# Antibody variants against a helical surface of an FCD domain-containing protein

The binder covered a mostly helical surface of an FCD domain-containing protein from Streptosporangiaceae, where aromatic and aliphatic side chains lay among charged ones. All structures and effects on binding described here were computed, and none was tested experimentally.

Target sequence: MNMPSRSAIVRRRRTFVHVVLRDLSETGDVTVPPWWADEIQREFGGLSGFLAELSRQWWTAYAAHLDALIELGAGDPAQAWADVTEQMPHLRAVLDSYAGEDALAEAEQRHCDVLRWTTRRDTRRAA

Starting antibody Fv: VH: QVQLQQSGPRLVRPSQTLSLTCAISGDSVSSTSSSWSWIRQSPSRGLEWLGRTYYLGRWRNYYAVSVKSRITVNPDTSRNQFTLQLNSVTPEDTALYYCARVESILSYRTDFDYWGQGTLVTVSS VL: QSALTQPASVSGSPGQSITISCTGTSSDDDSDDYVSWYQQHPDKAPKVLLYDVSTYASGVSSRFSGSKSGNTASLTISGLQAEDQADYHCSSGNIDGIVVFGGGTKLTVL

Folding the sequences together gives this model.
Amino acid sequence: MNMPSRSAIVRRRRTFVHVVLRDLSETGDVTVPPWWADEIQREFGGLSGFLAELSRQWWTAYAAHLDALIELGAGDPAQAWADVTEQMPHLRAVLDSYAGEDALAEAEQRHCDVLRWTTRRDTRRAA
Amino acid sequence: QVQLQQSGPRLVRPSQTLSLTCAISGDSVSSTSSSWSWIRQSPSRGLEWLGRTYYLGRWRNYYAVSVKSRITVNPDTSRNQFTLQLNSVTPEDTALYYCARVESILSYRTDFDYWGQGTLVTVSS
Amino acid sequence: QSALTQPASVSGSPGQSITISCTGTSSDDDSDDYVSWYQQHPDKAPKVLLYDVSTYASGVSSRFSGSKSGNTASLTISGLQAEDQADYHCSSGNIDGIVVFGGGTKLTVL
């Protein structure tokens, strides 16, 4: 019996996140309402896992955009942040609403540190 | 054990409204873990999803584009059931109608695990 | 506009493996990963076999397996048995909650 591939899991989770974020966007929420709790529990084991996936998606997009700007001879981290935030404003807004969560803050700092080391840019977001 | 029991008329005249009911046992129509659909089947079109209702903080309804102007799916929490209304029927609406459940409120899921017994509705003068 | 294309019929002998395809069109932007498969015997409602491409529904034999490559999902039945003779349907859903079924495939066990 074959287990699902890692790429299949990633695509399913991306689709899940898209559906939840669209629902939040339609109601104007930046925090996860209780009616999503059971689905998030089943898919991610709870809110912390969901937020970690949002963070992973945002930082993946940011890294890809920054890499593209660097290849064109520009590569300004602040501009890349602004560009990706404009592309995914609700995802970033939800992450920002949970900024006080210690596990999320640690995950976000790890993403920032990895990207800074690999691109030799200061990718720390504005305070 | 979830069971879906259908009821409603089997003969409807053109231009009238087709109304079917699906009574639920073993689950709640207002469950935040389930969605409730109507699906029909005919030799010419095969299986065709018509619409769904589910509770996600408030009632949500989604309908197939082909019937969107004529369909309503209504939950009834007091009787633990949901209904199909299809207005202005034509002979093209002749089909075997099923109600069905997905145990999820995720919009893209299509794993209907429990089905009603089916109701063959003939639209004819 | 999205449609799922299945072959109208397939056949096989007992003990063989057969595969039924389910192909989305280029206009089916949101249905790439969540595919369900159903078995339907005459005069009965469809019964879900697989969902999310390859996940087994409760009580379904491991003789059924699912896979997906690009816009084509596949149902494979190994060790074909007489009771596998039935109609088989695929379905997909999009992010907007629209559900689409394939046209169905009649499996004949020779």

The prefixes H: and L: mark the binder's heavy and light chains, and target residues have no prefix. Numbering runs sequentially along each chain and follows no antibody scheme.

## 1. H:I105->V

In CDR-H3, H:I105 rested against W36 and E39, and its backbone hydrogen-bonded to E39. With valine, the modelled interface improved, and the replacement was carried forward. H:V105 kept both interactions with E39 but no longer reached W36, while L:Y56 lost contact with M1. The smaller side chain may have fitted more easily against the helix.

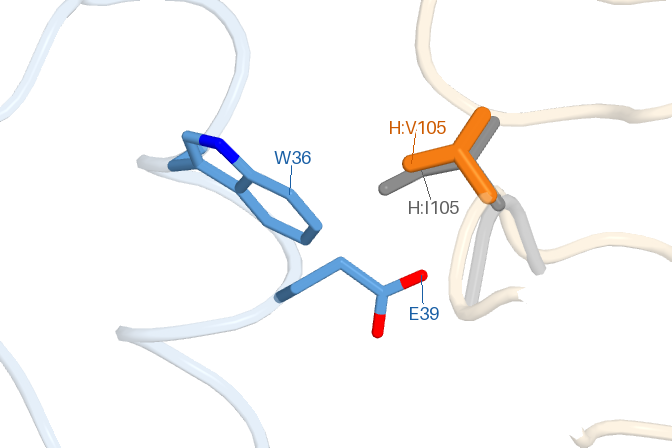
H:I105->V beside W36 and E39, with the old side chain gray, the new one orange and target residues blue. Only one of the repeated predictions is pictured each time, with dashes for its possible hydrogen bonds; the description keeps to bonds found in a majority of the models.

## 2. H:G57->I

H:G57 in CDR-H2 only grazed W35. Predicted affinity decreased sharply, so glycine stayed. The variant could not be placed reliably on the target. A branched side chain may have crowded the site or prevented a backbone shape available to glycine.

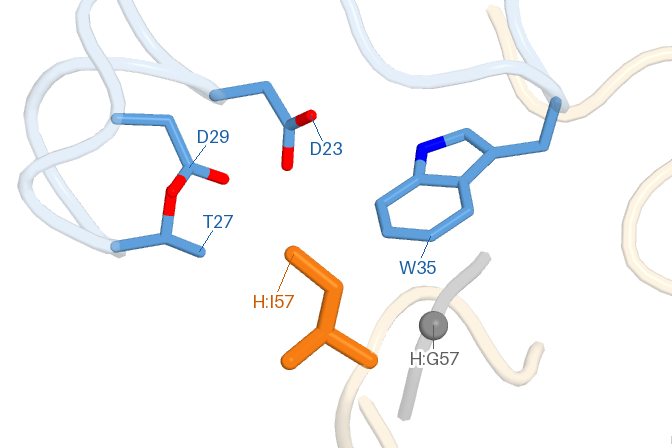
H:G57->I with D23, T27, D29 and W35.

## 3. H:R60->S / H:Y108->W

H:R60 in CDR-H2 formed a salt bridge with D23, and H:Y108 in CDR-H3 lay against T15, F16 and V19. The predicted effect was strongly negative, and neither replacement was kept. No dependable binding geometry emerged. The missing charge, the larger ring or both could have been responsible.

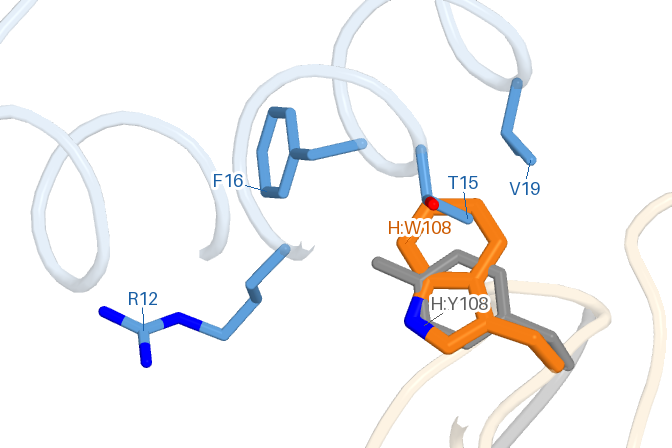
H:Y108->W with R12, T15, F16 and V19, with the variant superimposed on the earlier design's pose.

## 4. H:G57->V

Valine replaced the glycine at the edge of W35. The modelled interface deteriorated severely, and the variant was dropped. As with isoleucine, its placement was uncertain. Both residues branch next to the backbone, suggesting that this loop needed glycine's small size or flexibility.

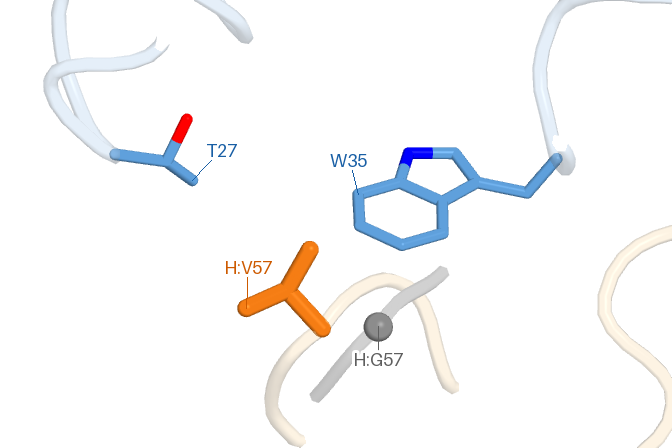
H:G57->V with T27 and W35.

## 5. L:Y56->R

In the best design so far, L:Y56 of CDR-L2 touched N2, near the target's amino terminus. Predicted affinity was essentially unchanged, and tyrosine was retained. Arginine preserved the contact and added a backbone hydrogen bond to N2, which perhaps counted for little on a terminal loop.

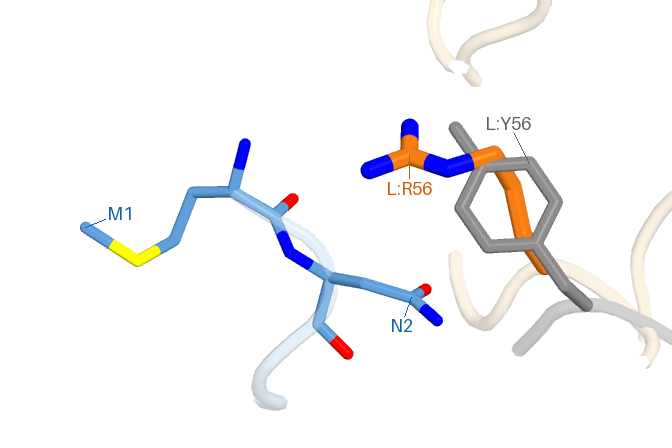
L:Y56->R with M1 and N2.

## 6. H:Y108->F

This replacement removed the hydroxyl from the tyrosine covering T15, F16 and V19. Its predicted effect was negative, so tyrosine stayed. Phenylalanine still met T15 and V19 but touched R12 in place of F16. The hydroxyl may have helped position the ring, although no hydrogen bond from it to the target was evident.

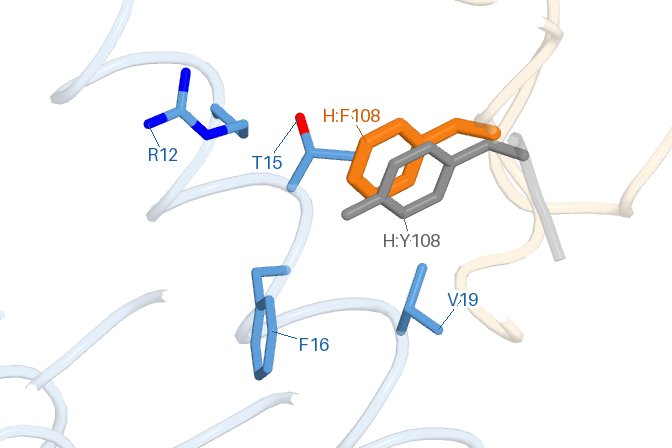
H:Y108->F with R12, T15, F16 and V19.

## 7. H:V105->R

H:V105 held E39 through packing and a backbone hydrogen bond. With arginine, predicted affinity decreased greatly, and valine was kept. Arginine formed a salt bridge with E39, touched W36 and E39, and hydrogen-bonded to the backbone of W35. However, the hydrogen bonds from H:S33 to D38 and from H:S104 to E39 disappeared, as did the contact of H:L106 with E39. The long side chain probably gained its partners by displacing its neighbours.

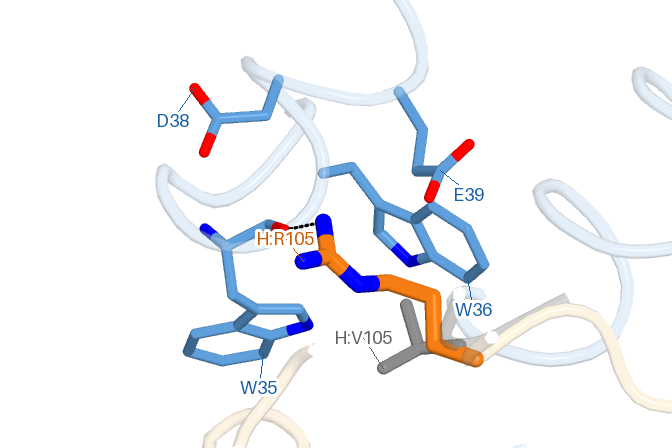
H:V105->R with W35, W36, D38 and E39.

## 8. H:S107->P

H:S107 in CDR-H3 made only glancing contact with V19 and R22. The modelled interface improved, making this variant the best design so far. Proline settled against V19. Its nonpolar ring likely suited that valine better than a hydroxyl did, and it may also have stiffened the loop.

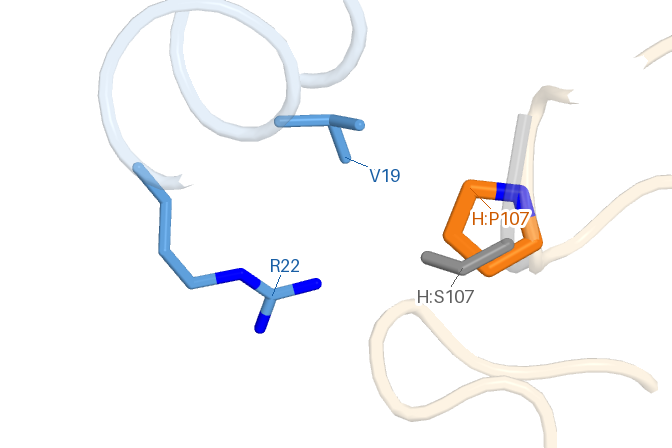
H:S107->P with V19 and R22.

## 9. H:S33->M / L:S54->L

H:S33 in CDR-H1 hydrogen-bonded to D38, while L:S54 in CDR-L2 scarcely reached N2. Together the replacements had a positive predicted effect, and both were carried forward. Methionine lay along D38, E39 and R42, leucine leaned on N2, and H:S104 gained a hydrogen bond to R42. Charged side chains have nonpolar stems that a flexible methionine can cover, but this variant alone could not assign the gain to either replacement.

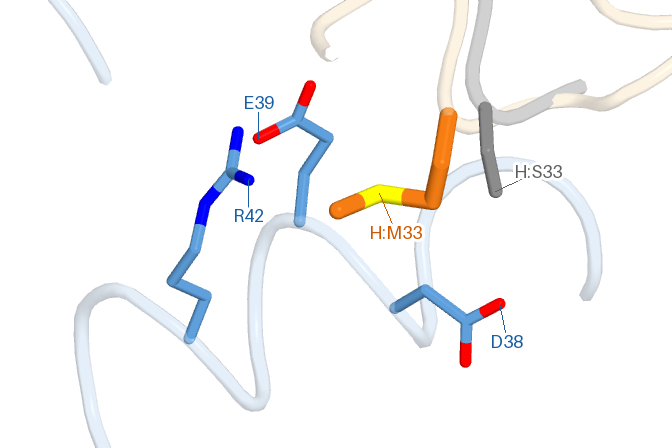
H:S33->M with D38, E39 and R42.

## 10. H:Y108->L

H:Y108 now rested on T15 and V19. Leucine decreased predicted affinity and was not adopted. It reached only T15. H:L106 picked up V19 but lost E39, and the hydrogen bond from H:S104 to R42 disappeared. Leucine was probably too short to span this patch, and the phenylalanine result suggested that an aromatic ring alone was also insufficient.

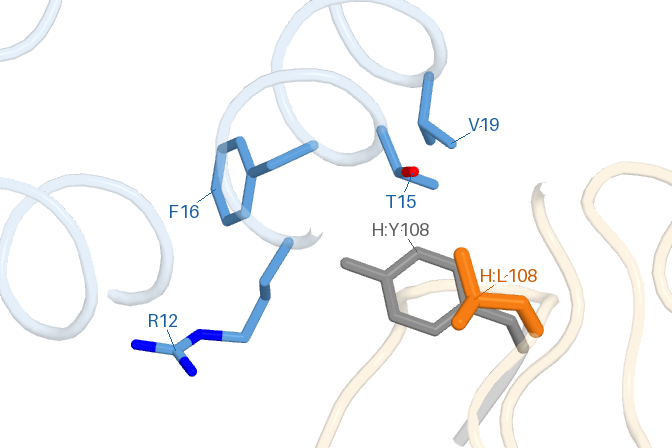
H:Y108->L with R12, T15, F16 and V19.

## 11. L:Y56->S

By this stage L:Y56 merely brushed N2. The predicted effect of serine was neutral, and tyrosine remained. Serine was similarly peripheral, although L:L54 gained contact with P4 and L:F64 made a backbone hydrogen bond to N2. With tyrosine, arginine and serine performing alike, this side chain appeared to contribute little.

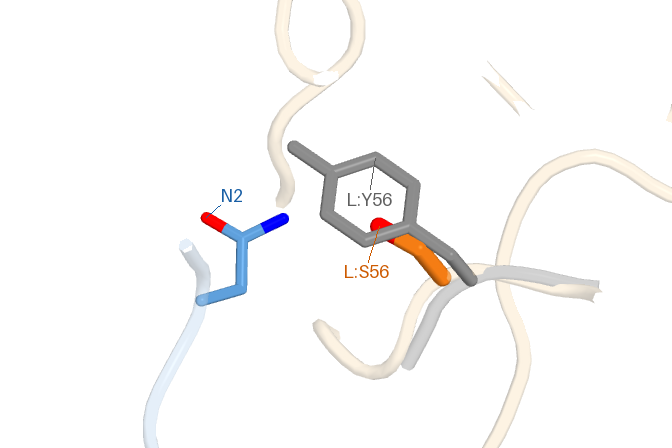
L:Y56->S with N2.

## 12. H:S104->Y / L:D52->E

H:S104 in CDR-H3 hydrogen-bonded to E39 and R42, and L:D52 in CDR-L2 formed a salt bridge with R12. The modelled interface deteriorated, and the pair was discarded. Glutamate preserved the bridge, whereas tyrosine lay against R42 without either hydrogen bond. H:T32 lost W35 and H:M33 lost E39, though L:Y34 gained T15. Losing the serine's bonds was a plausible cause, but the replacements were not tested separately.

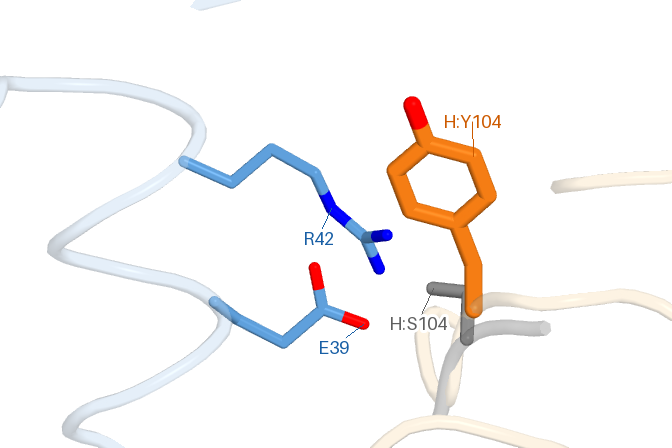
H:S104->Y with E39 and R42.

## 13. H:R60->S

The arginine paired with D23 was replaced on its own. Predicted affinity stayed about level, and arginine was retained. Serine made no lasting target contact, but H:R58 took over the salt bridge and H:L56 gained a backbone hydrogen bond to W35, which probably compensated. This pointed to H:Y108->W as the likelier problem in variant 3, although the surrounding design had since changed.

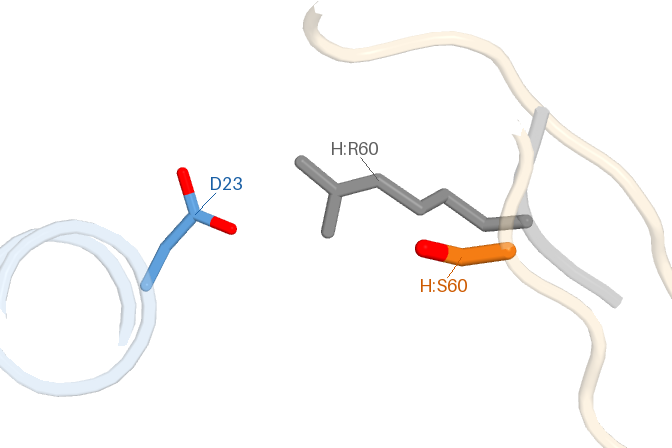
H:R60->S with D23.

## 14. H:V105->F / L:D32->R

H:V105 sat against E39 and bonded to it through the backbone, while L:D32 in CDR-L1 had no persistent target partner. The predicted effect was negative, so neither replacement was kept. Phenylalanine touched W36 and E39 without the hydrogen bond, and H:M33 lost D38, E39 and R42. L:R32 found no partner, while L:K68 came near the similarly charged R11. Crowding at H:105 would fit the earlier variants there, though the charge reversal could also have contributed.

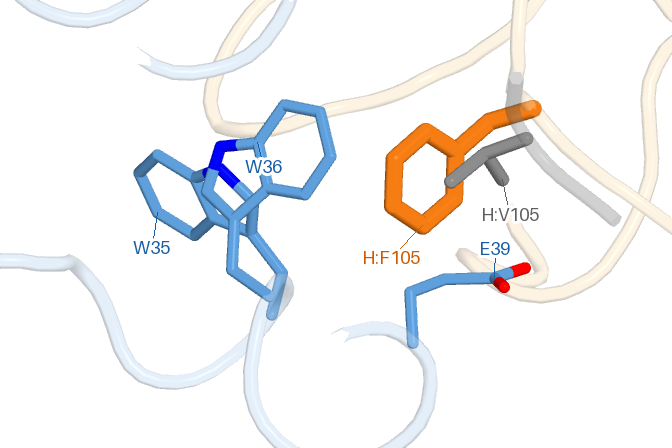
H:V105->F with W35, W36 and E39.

## 15. L:D32->M / L:L54->S

L:D32 lacked stable target contact, and L:L54 rested on N2. The modelled interface was of about the same quality, and the best design so far stood. Methionine stayed unengaged, serine only skimmed N2, and L:Y34 gained packing and a hydrogen bond with T15. This suggested that H:S33->M supplied most of the gain in variant 9, unless L:D32->M masked a loss here.

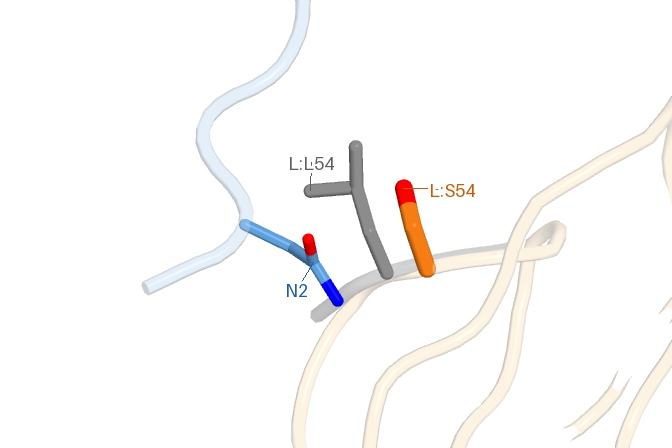
L:L54->S with N2.

## The resulting design and the target's preferences

Variant 9 was the best overall, carrying H:S33->M / H:I105->V / H:S107->P / L:S54->L. Its interface was modelled with confidence and was greatly improved over that of the starting design.

Final sequence: VH: QVQLQQSGPRLVRPSQTLSLTCAISGDSVSSTMSSWSWIRQSPSRGLEWLGRTYYLGRWRNYYAVSVKSRITVNPDTSRNQFTLQLNSVTPEDTALYYCARVESVLPYRTDFDYWGQGTLVTVSS VL: QSALTQPASVSGSPGQSITISCTGTSSDDDSDDYVSWYQQHPDKAPKVLLYDVLTYASGVSSRFSGSKSGNTASLTISGLQAEDQADYHCSSGNIDGIVVFGGGTKLTVL

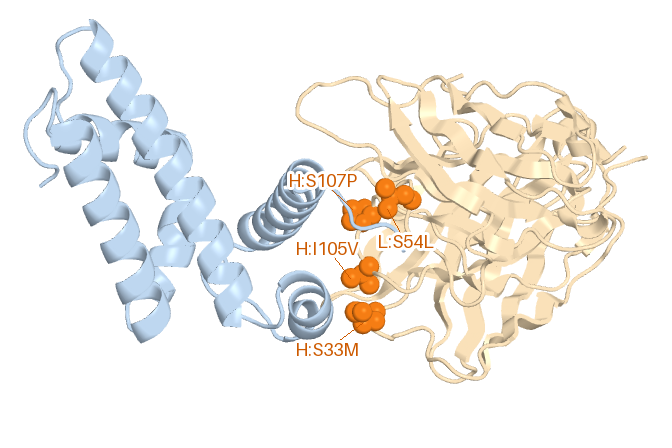
The final complex, with the target pale blue, the binder pale orange and side chains that differ from the start as orange spheres.

The predictions favored an interface centred on CDR-H3. It had a small hydrogen-bonding serine at H:104 for E39 and R42, a compact valine at H:105, and leucine at H:106 against F16, W36 and E39. Proline at H:107 met V19, and tyrosine at H:108 spanned T15 and V19. Around this core, the favored design placed a flexible methionine at H:33 along D38, E39 and R42, and nonpolar H:L56 on W35 and W36. Salt bridges joined L:D52 to R12, L:D96 to R22, H:R58 to E26 and H:R60 to D23, though the last appeared dispensable with H:R58 nearby.

The predictions disfavored branched residues in place of H:G57, large side chains at H:105 and replacements of H:Y108, and less certainly bulk at H:104. Changes facing the target's amino terminus seemed to matter little, and even a new salt bridge was unfavorable when it came at the cost of neighbouring contacts.